# Mutating a nanobody against a ribosomal subunit interface protein

The target is the ribosomal subunit interface protein from Bacteria division TA06: MKINITARHFDLTSALKEYIEETLTKLERFSNHLIEAHVILEKEGYRHIAEMVLHVNRSTLMAKEESDDMYMAADRAAEKLEKQIKRYEERLKDERHRAGSRNKETQGRR

The starting nanobody, numbered sequentially rather than by an antibody scheme: QVQLQESGGGLVQAGGSLRLSCAASGSISANSAMGWYRQAPGKQREFVAISYRRRTALAGSVKGRFTISRDNAKNTVYLQMNSLEPEDTAVYYCNVDQYFREYWGQGTQVTVSA

Here is the predicted structure of the unmutated complex.
Amino acid sequence: MKINITARHFDLTSALKEYIEETLTKLERFSNHLIEAHVILEKEGYRHIAEMVLHVNRSTLMAKEESDDMYMAADRAAEKLEKQIKRYEERLKDERHRAGSRNKETQGRR
Amino acid sequence: QVQLQESGGGLVQAGGSLRLSCAASGSISANSAMGWYRQAPGKQREFVAISYRRRTALAGSVKGRFTISRDNAKNTVYLQMNSLEPEDTAVYYCNVDQYFREYWGQGTQVTVSA
């Protein structure tokens, strides 16, 4: 998937950039439908906010978390996205099951 | 301020192993990110691995061959490099990100012969 990171009111370090990119890339183990992630990192005093918008095939998933540590805020946002990805994949699985029940002769993979 | 010293580089045959160490001097937070980057001649510096708290991340090109570990008591991060390939030849740099301030080591040469 493609990943875009925007940092507001601070300079994005190489470490933070790579950490976020790898954290989001690990989400691909849960779905082959991930297209693009937009990450907005914002620092408001000691509040660190990570907002992640993840475009998937037919939907958009979003998480926004804050912490007193930017790495932790990003971790929490990514964990929220992981849960949403799993629910998205379960919904697709259920939709295939209902379609298969309605059309028994469909060429579903086994 | 933080000063970083890499060690453990050298010459090794393809398929061999090396272990890099990076010791940080000065005041370093347990919540800092510590990691490794590398730069081959004529190429841009690229990410290898990072350790943050209990989490690690590795570049796709080294997954399954490299592992990163950290000893907070010694302010030291390690890179275990197994199944080395000639394409792993580079100067390896230690990096620390603490409160949005980056610190870089001098680098250690790793050379993998065919």
């Amino acid at each position: 998937m493609k990943i875009n990171i925007t940092a507001r009111h601070f300079d994005l370090t190489s470490a933070l950039k790579e950490y976020i990119e790898e954290t989001l890339t690990k989400l691909e183990r849960f779905s082959n439908h991930l297209i693009e992630a937009h990450v907005i990192l914002e620092k408001e005093g000691y509040r660190h906010i990570a907002e992640m918008v993840l475009h998937v095939n037919r939907s958009t998933l979003m998480a926004k978390e804050e912490s007193d540590d930017m790495y932790m805020a990003a971790d929490r946002a990514a964990e929220k996205l992981e849960k949403q990805i799993k629910r998205y994949e379960e919904r697709l699985k259920d939709e295939r099951h209902r379609a298969g029940s309605r059309n028994k002769e469909t060429q579903g993979r086994r | 301020q933080v000063q970083l010293q890499e060690s453990g580089g050298g010459l090794v045959q393809a398929g061999g192993s090396l272990r890099l160490s990076c010791a940080a001097s000065g005041s370093i937070s347990a919540n800092s990110a510590m990691g490794w980057y590398r730069q081959a001649p004529g190429k841009q510096r690229e990410f290898v691995a990072i350790s943050y708290r209990r989490r690690t991340a590795l570049a796709g090109s080294v997954k399954g061959r490299f592992t990163i570990s950290r000893d907070n008591a010694k302010n030291t991060v390690y890179l275990q490099m197994n199944s080395l390939e000639p394409e792993d030849t580079a100067v390896y740099y230690c990096n620390v990100d603490q409160y949005f301030r980056e610190y870089w080591g001098q680098g250690t040469q790793v050379t993998v012969s065919a």

All structures and outcomes here come from comparing computed predictions, not from measurements.

## Trial 1: Y52->F and A57->S

The starting nanobody is the first template, the running best against which each trial is compared. With Y52->F and A57->S in its CDR2 loop, it ranks far lower and has no reliable predicted pose. Phenylalanine cannot make Y52's hydrogen bond to target D69, and serine adds polarity where A57 meets target E22. Either could be responsible.

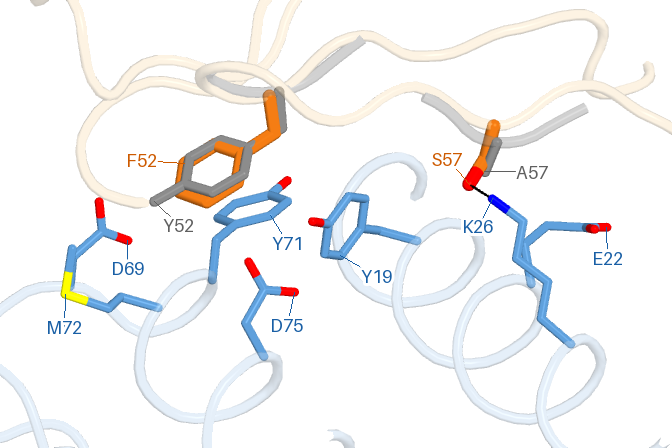
Y52->F and A57->S near target Y19, E22, D69 and Y71, with old side chains gray, new ones orange and target residues blue. In every panel, a dashed line is a polar contact in that particular model; a bond that most other predictions lack is treated as absent in the text.

## Trial 2: Y52->R and L58->F

Pairing Y52->R with L58->F in CDR2 leaves predicted affinity about the same, so the template stays. Arginine forms a salt bridge with target D69 and still touches target Y71, perhaps offsetting lost packing against target Y19. Binder position 58 only grazes target E22 with either side chain.

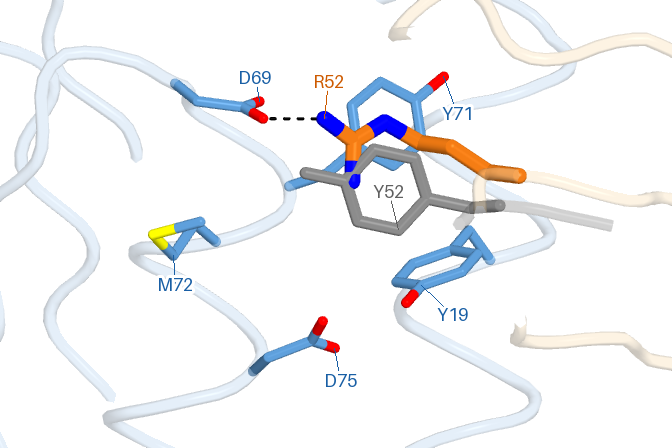
Y52->R beside target Y19, D69 and Y71.

## Trial 3: D97->W

The CDR3 mutation D97->W is strongly disfavored by the calculation. Aspartate sits against target T13, A15 and Y71, hydrogen bonding to the threonine and tyrosine. The variant cannot be placed with confidence, plausibly because tryptophan is too bulky for this spot.

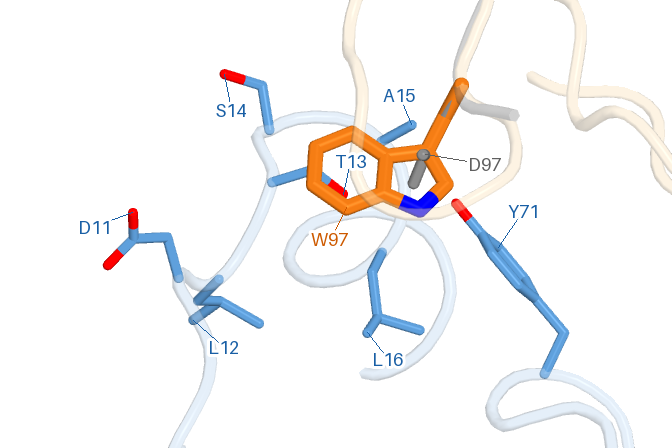
D97->W, overlaid on the template's pose, among target T13, A15 and Y71.

## Trial 4: Y52->V and F100->L

With Y52->V in CDR2 and F100->L in CDR3, predicted affinity increases greatly, and this design becomes the template. Valine keeps contact with target Y19 and Y71 but lets go of target D69, which pairs with binder R53 instead. Leucine retains phenylalanine's packing against target F10, K43 and M70, though not H48. Binder E102 also gains a hydrogen bond to target S14. Neither mutation can be credited alone.

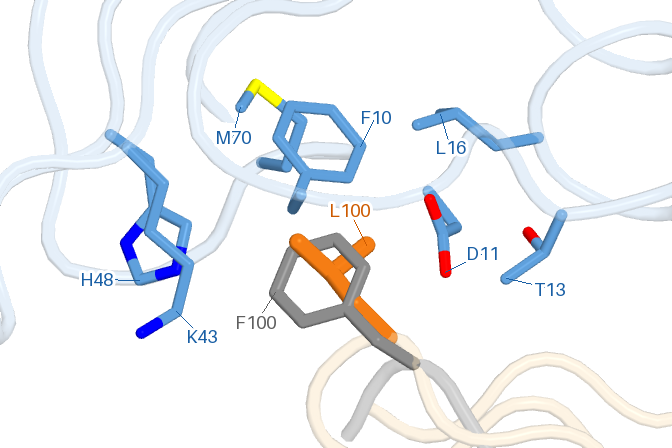
F100->L among target F10, K43, H48 and M70.

## Trial 5: R55->K

On its own, R55->K in CDR2 comes out ahead in the prediction and is carried forward. Like arginine, lysine lies against target Y19 and forms a salt bridge with target D75, but here it lacks the bridge to target E79. A positive charge suits this acidic stretch of helix, though the contacts do not explain the gain.

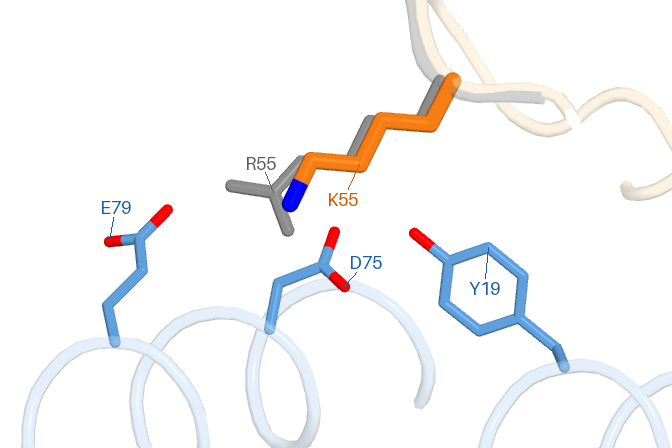
R55->K beside target Y19, D75 and E79.

## Trial 6: I50->L and D97->V

The variant with I50->L in CDR2 and D97->V in CDR3 is expected to be a much weaker binder, and no dependable pose emerges. Valine cannot reproduce aspartate's hydrogen bonds to target T13 and Y71. Leucine, branched differently from isoleucine, may also fit less well against target A15 and Y19.

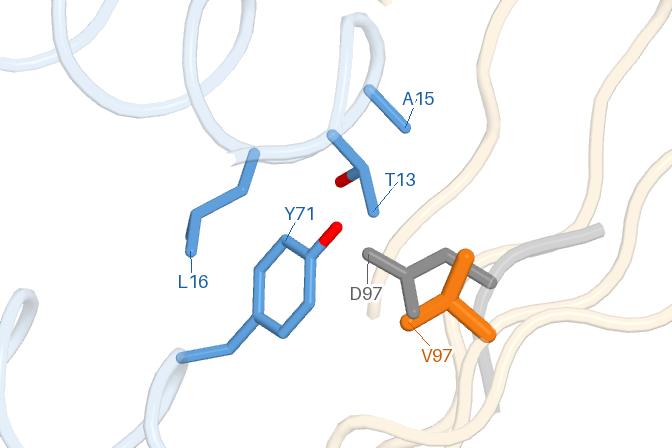
D97->V near target T13, A15 and Y71.

## Trial 7: R53->P and D97->E

Together, R53->P in CDR2 and D97->E in CDR3 rank far lower. Proline gives up arginine's salt bridges with target D69 and D75 and its packing against target M72. Glutamate preserves the hydrogen bonds to target T13 and Y71 but loses touch with target A15. Binder T56's backbone hydrogen bond to target K26 also disappears. The lost salt bridges are a plausible cause.

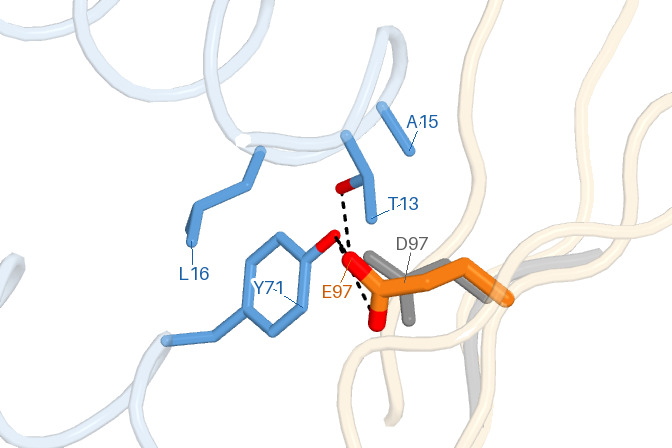
D97->E beside target T13, A15 and Y71.

## Trial 8: A57->Y and D97->E

When D97->E is paired with A57->Y in CDR2, the ranking barely moves, and neither is kept. Tyrosine reaches beyond alanine's contact with target E22 to target Y19 and K26, while glutamate behaves as before. Elsewhere, binder A33 comes away from target Y71. Glutamate thus seems tolerable, although the tyrosine could be masking a cost.

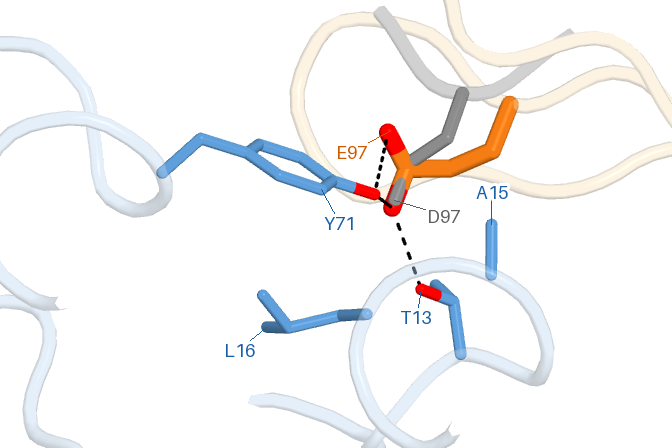
D97->E with target T13, A15, L16 and Y71.

## Trial 9: R53->H and E102->K

R53->H in CDR2 and E102->K in CDR3 come out far behind in the prediction, and the pose shifts. Histidine hydrogen bonds to target D75 but loses arginine's salt bridges. Lysine still touches target T13, yet drops glutamate's hydrogen bond to the backbone of target S14. That serine lies at the start of a helix, where negative charge is generally welcome, so the charge reversal may hurt.

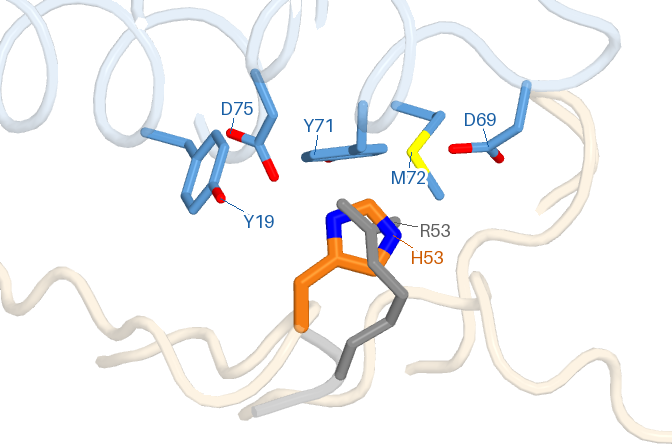
R53->H near target D69, Y71, M72 and D75.

## Trial 10: K55->R and L100->I

With K55->R in CDR2 and L100->I in CDR3, predicted affinity decreases sharply, leaving the pose uncertain. Arginine undoes the earlier gain beside target D75, but previous designs docked with it. That casts suspicion on isoleucine, which branches nearer the backbone and may fit poorly against target F10, K43 and M70.

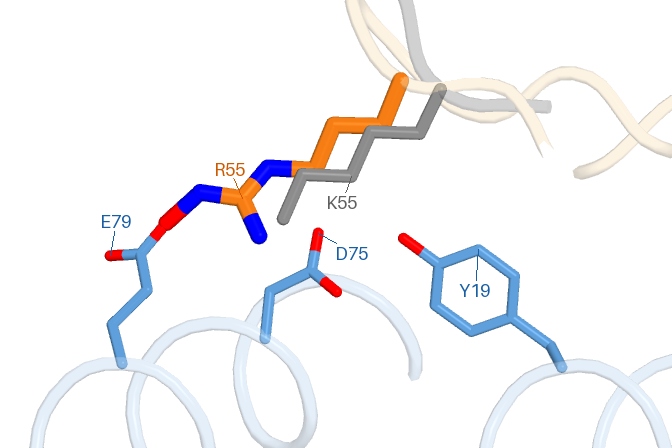
K55->R beside target Y19, D75 and E79.

## Trial 11: V52->Y and L58->N

The CDR2 pair V52->Y and L58->N is favored by the calculation, and both enter the template. The restored tyrosine keeps valine's contacts with target Y19 and Y71 and regains its hydrogen bond to target D69, while binder R53 loses its salt bridge there. Asparagine, like leucine, merely brushes target E22. The contacts point toward the tyrosine, but its effect is not isolated.

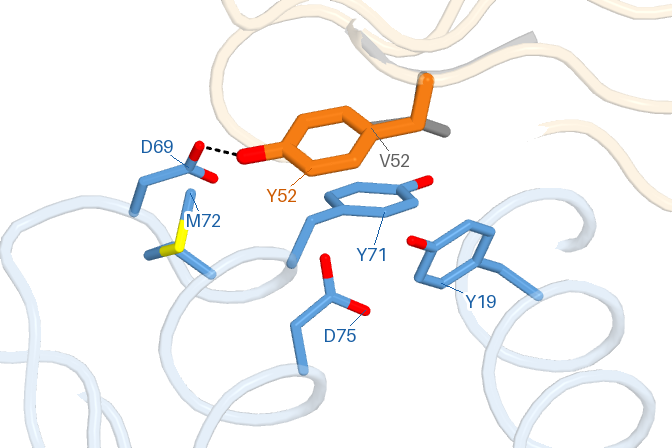
V52->Y among target Y19, D69 and Y71.

## Trial 12: A33->P and R54->T

A design with A33->P in CDR1 and R54->T in CDR2 ranks about level with the template and is set aside. Proline rests against target Y71 as alanine does, and binder position 54 makes no lasting contact either way. Binder Y37 loses a hydrogen bond to target S14 and packing against target E18, at no evident net cost.

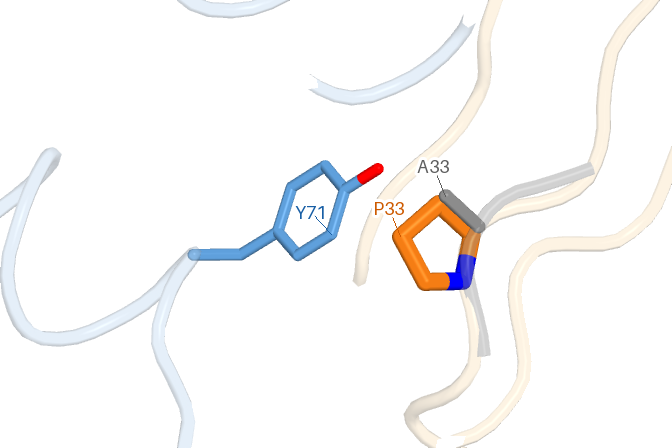
A33->P next to target Y71.

## Trial 13: A33->G and Y52->K

Combining A33->G in CDR1 with Y52->K in CDR2 is heavily disfavored and yields no trustworthy pose. Glycine removes the methyl group touching target Y71, and lysine replaces the ring lying against target Y19, D69 and Y71. Since arginine was tolerated at binder position 52, lost packing seems a likelier reason than charge alone.

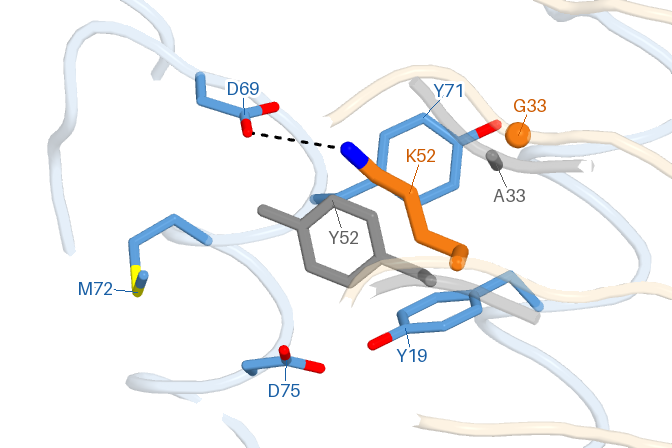
Y52->K and A33->G near target Y19, D69 and Y71.

## Trial 14: I50->Y and R53->P

I50->Y and R53->P, both in CDR2, leave predicted affinity essentially unchanged, and the template stands. Tyrosine trades isoleucine's contact with target Y19 for target S14 and E18, and hydrogen bonds to the backbone of target A15. Binder Y37 loses its hydrogen bonds to that stretch. Proline again makes no stable contact, which may matter less than in trial 7 because the arginine it replaces now only touches target M72.

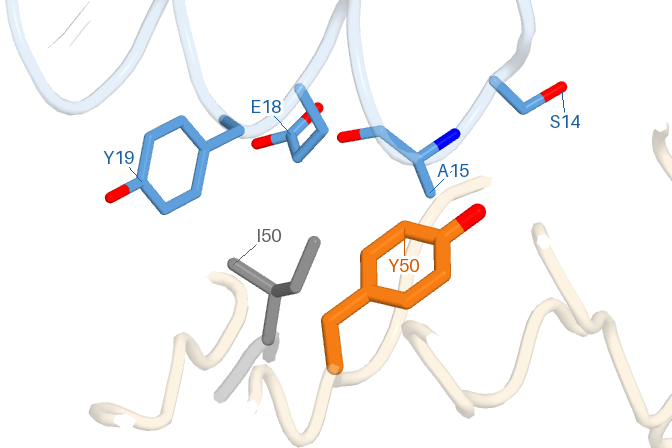
I50->Y along target S14, A15, E18 and Y19.

## Trial 15: R53->Q and D97->G

With R53->Q in CDR2 and D97->G in CDR3, the nanobody is expected to be a weaker binder. Glutamine scarcely reaches target M72, and glycine has no side chain to hydrogen bond with target T13 and Y71. Because this template tolerated losing R53 in trial 14, glycine is the likelier cause.

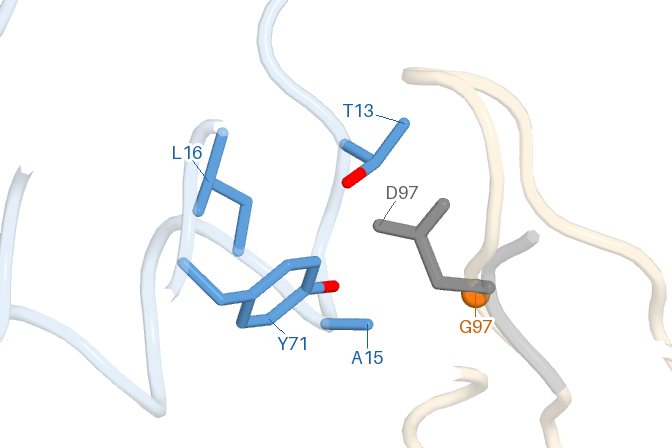
D97->G near target T13, A15 and Y71.

## Trial 16: N31->T and L100->F

N31->T in CDR1 with L100->F in CDR3 ranks much lower. Binder position 31 only skims target D69, before and after. Phenylalanine adds target H48 to leucine's contacts, and binder R53 regains its salt bridge with target D69, so the contacts do not explain the drop. Read alongside trial 4, this suggests leucine fits better, though neither trial changes it alone.

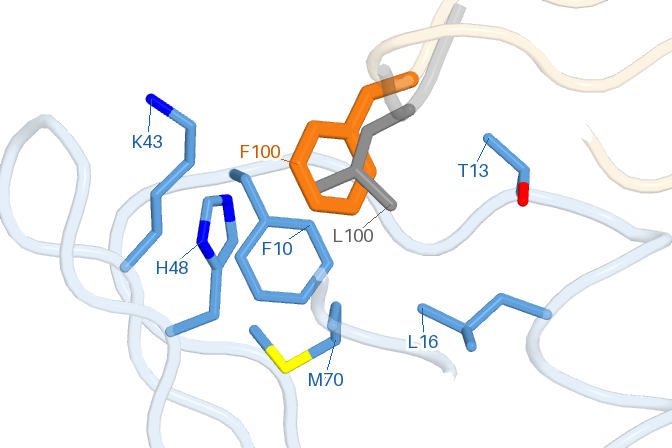
L100->F among target F10, K43, H48 and M70.

## The resulting design: R55->K, L58->N and F100->L

The best design is the template from trial 11, which ranks far higher than the start and has a confidently predicted interface.

Its sequence: QVQLQESGGGLVQAGGSLRLSCAASGSISANSAMGWYRQAPGKQREFVAISYRRKTANAGSVKGRFTISRDNAKNTVYLQMNSLEPEDTAVYYCNVDQYLREYWGQGTQVTVSA

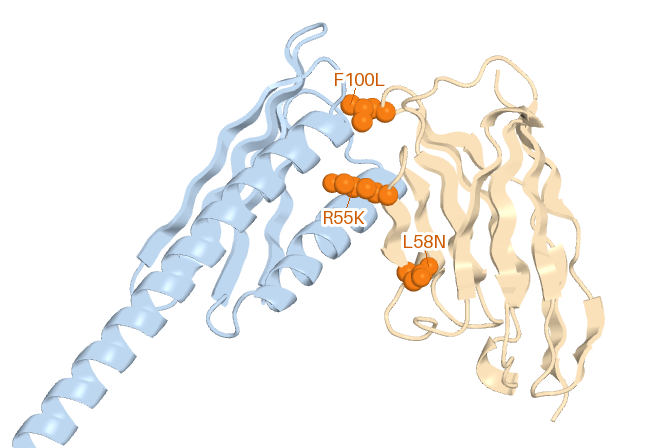
The whole complex, with the target pale blue, the binder pale orange, and R55->K, L58->N and F100->L as orange spheres.

## What this target wants from a binder

In CDR3, the predictions favor leucine at binder position 100, against target F10, K43 and M70. They also favor acidic hydrogen bond acceptors at binder positions 97, facing target T13 and Y71, and 102, facing the backbone of target S14 and A15.

In CDR2, they favor tyrosine at position 52, spanning target Y19, D69 and Y71, and lysine at 55, beside target D75 and E79. That lysine is the only gain traced to a single mutation. Binder Y37, F47, I50, T56 and A57 line the target's helical stretch from S14 to K26, while binder A33 and R53 cover target Y71 and M72. Binder positions 31, 54 and 58 make little or no contact.

The calculation disfavors tryptophan at binder position 97. Paired mutations also warn, less directly, against valine or glycine there, lysine at 102, phenylalanine or isoleucine at 100, and phenylalanine or lysine at 52. Overall, the predictions appear to favor well-fitted side chains and preserved hydrogen bonds over simply touching more of the target.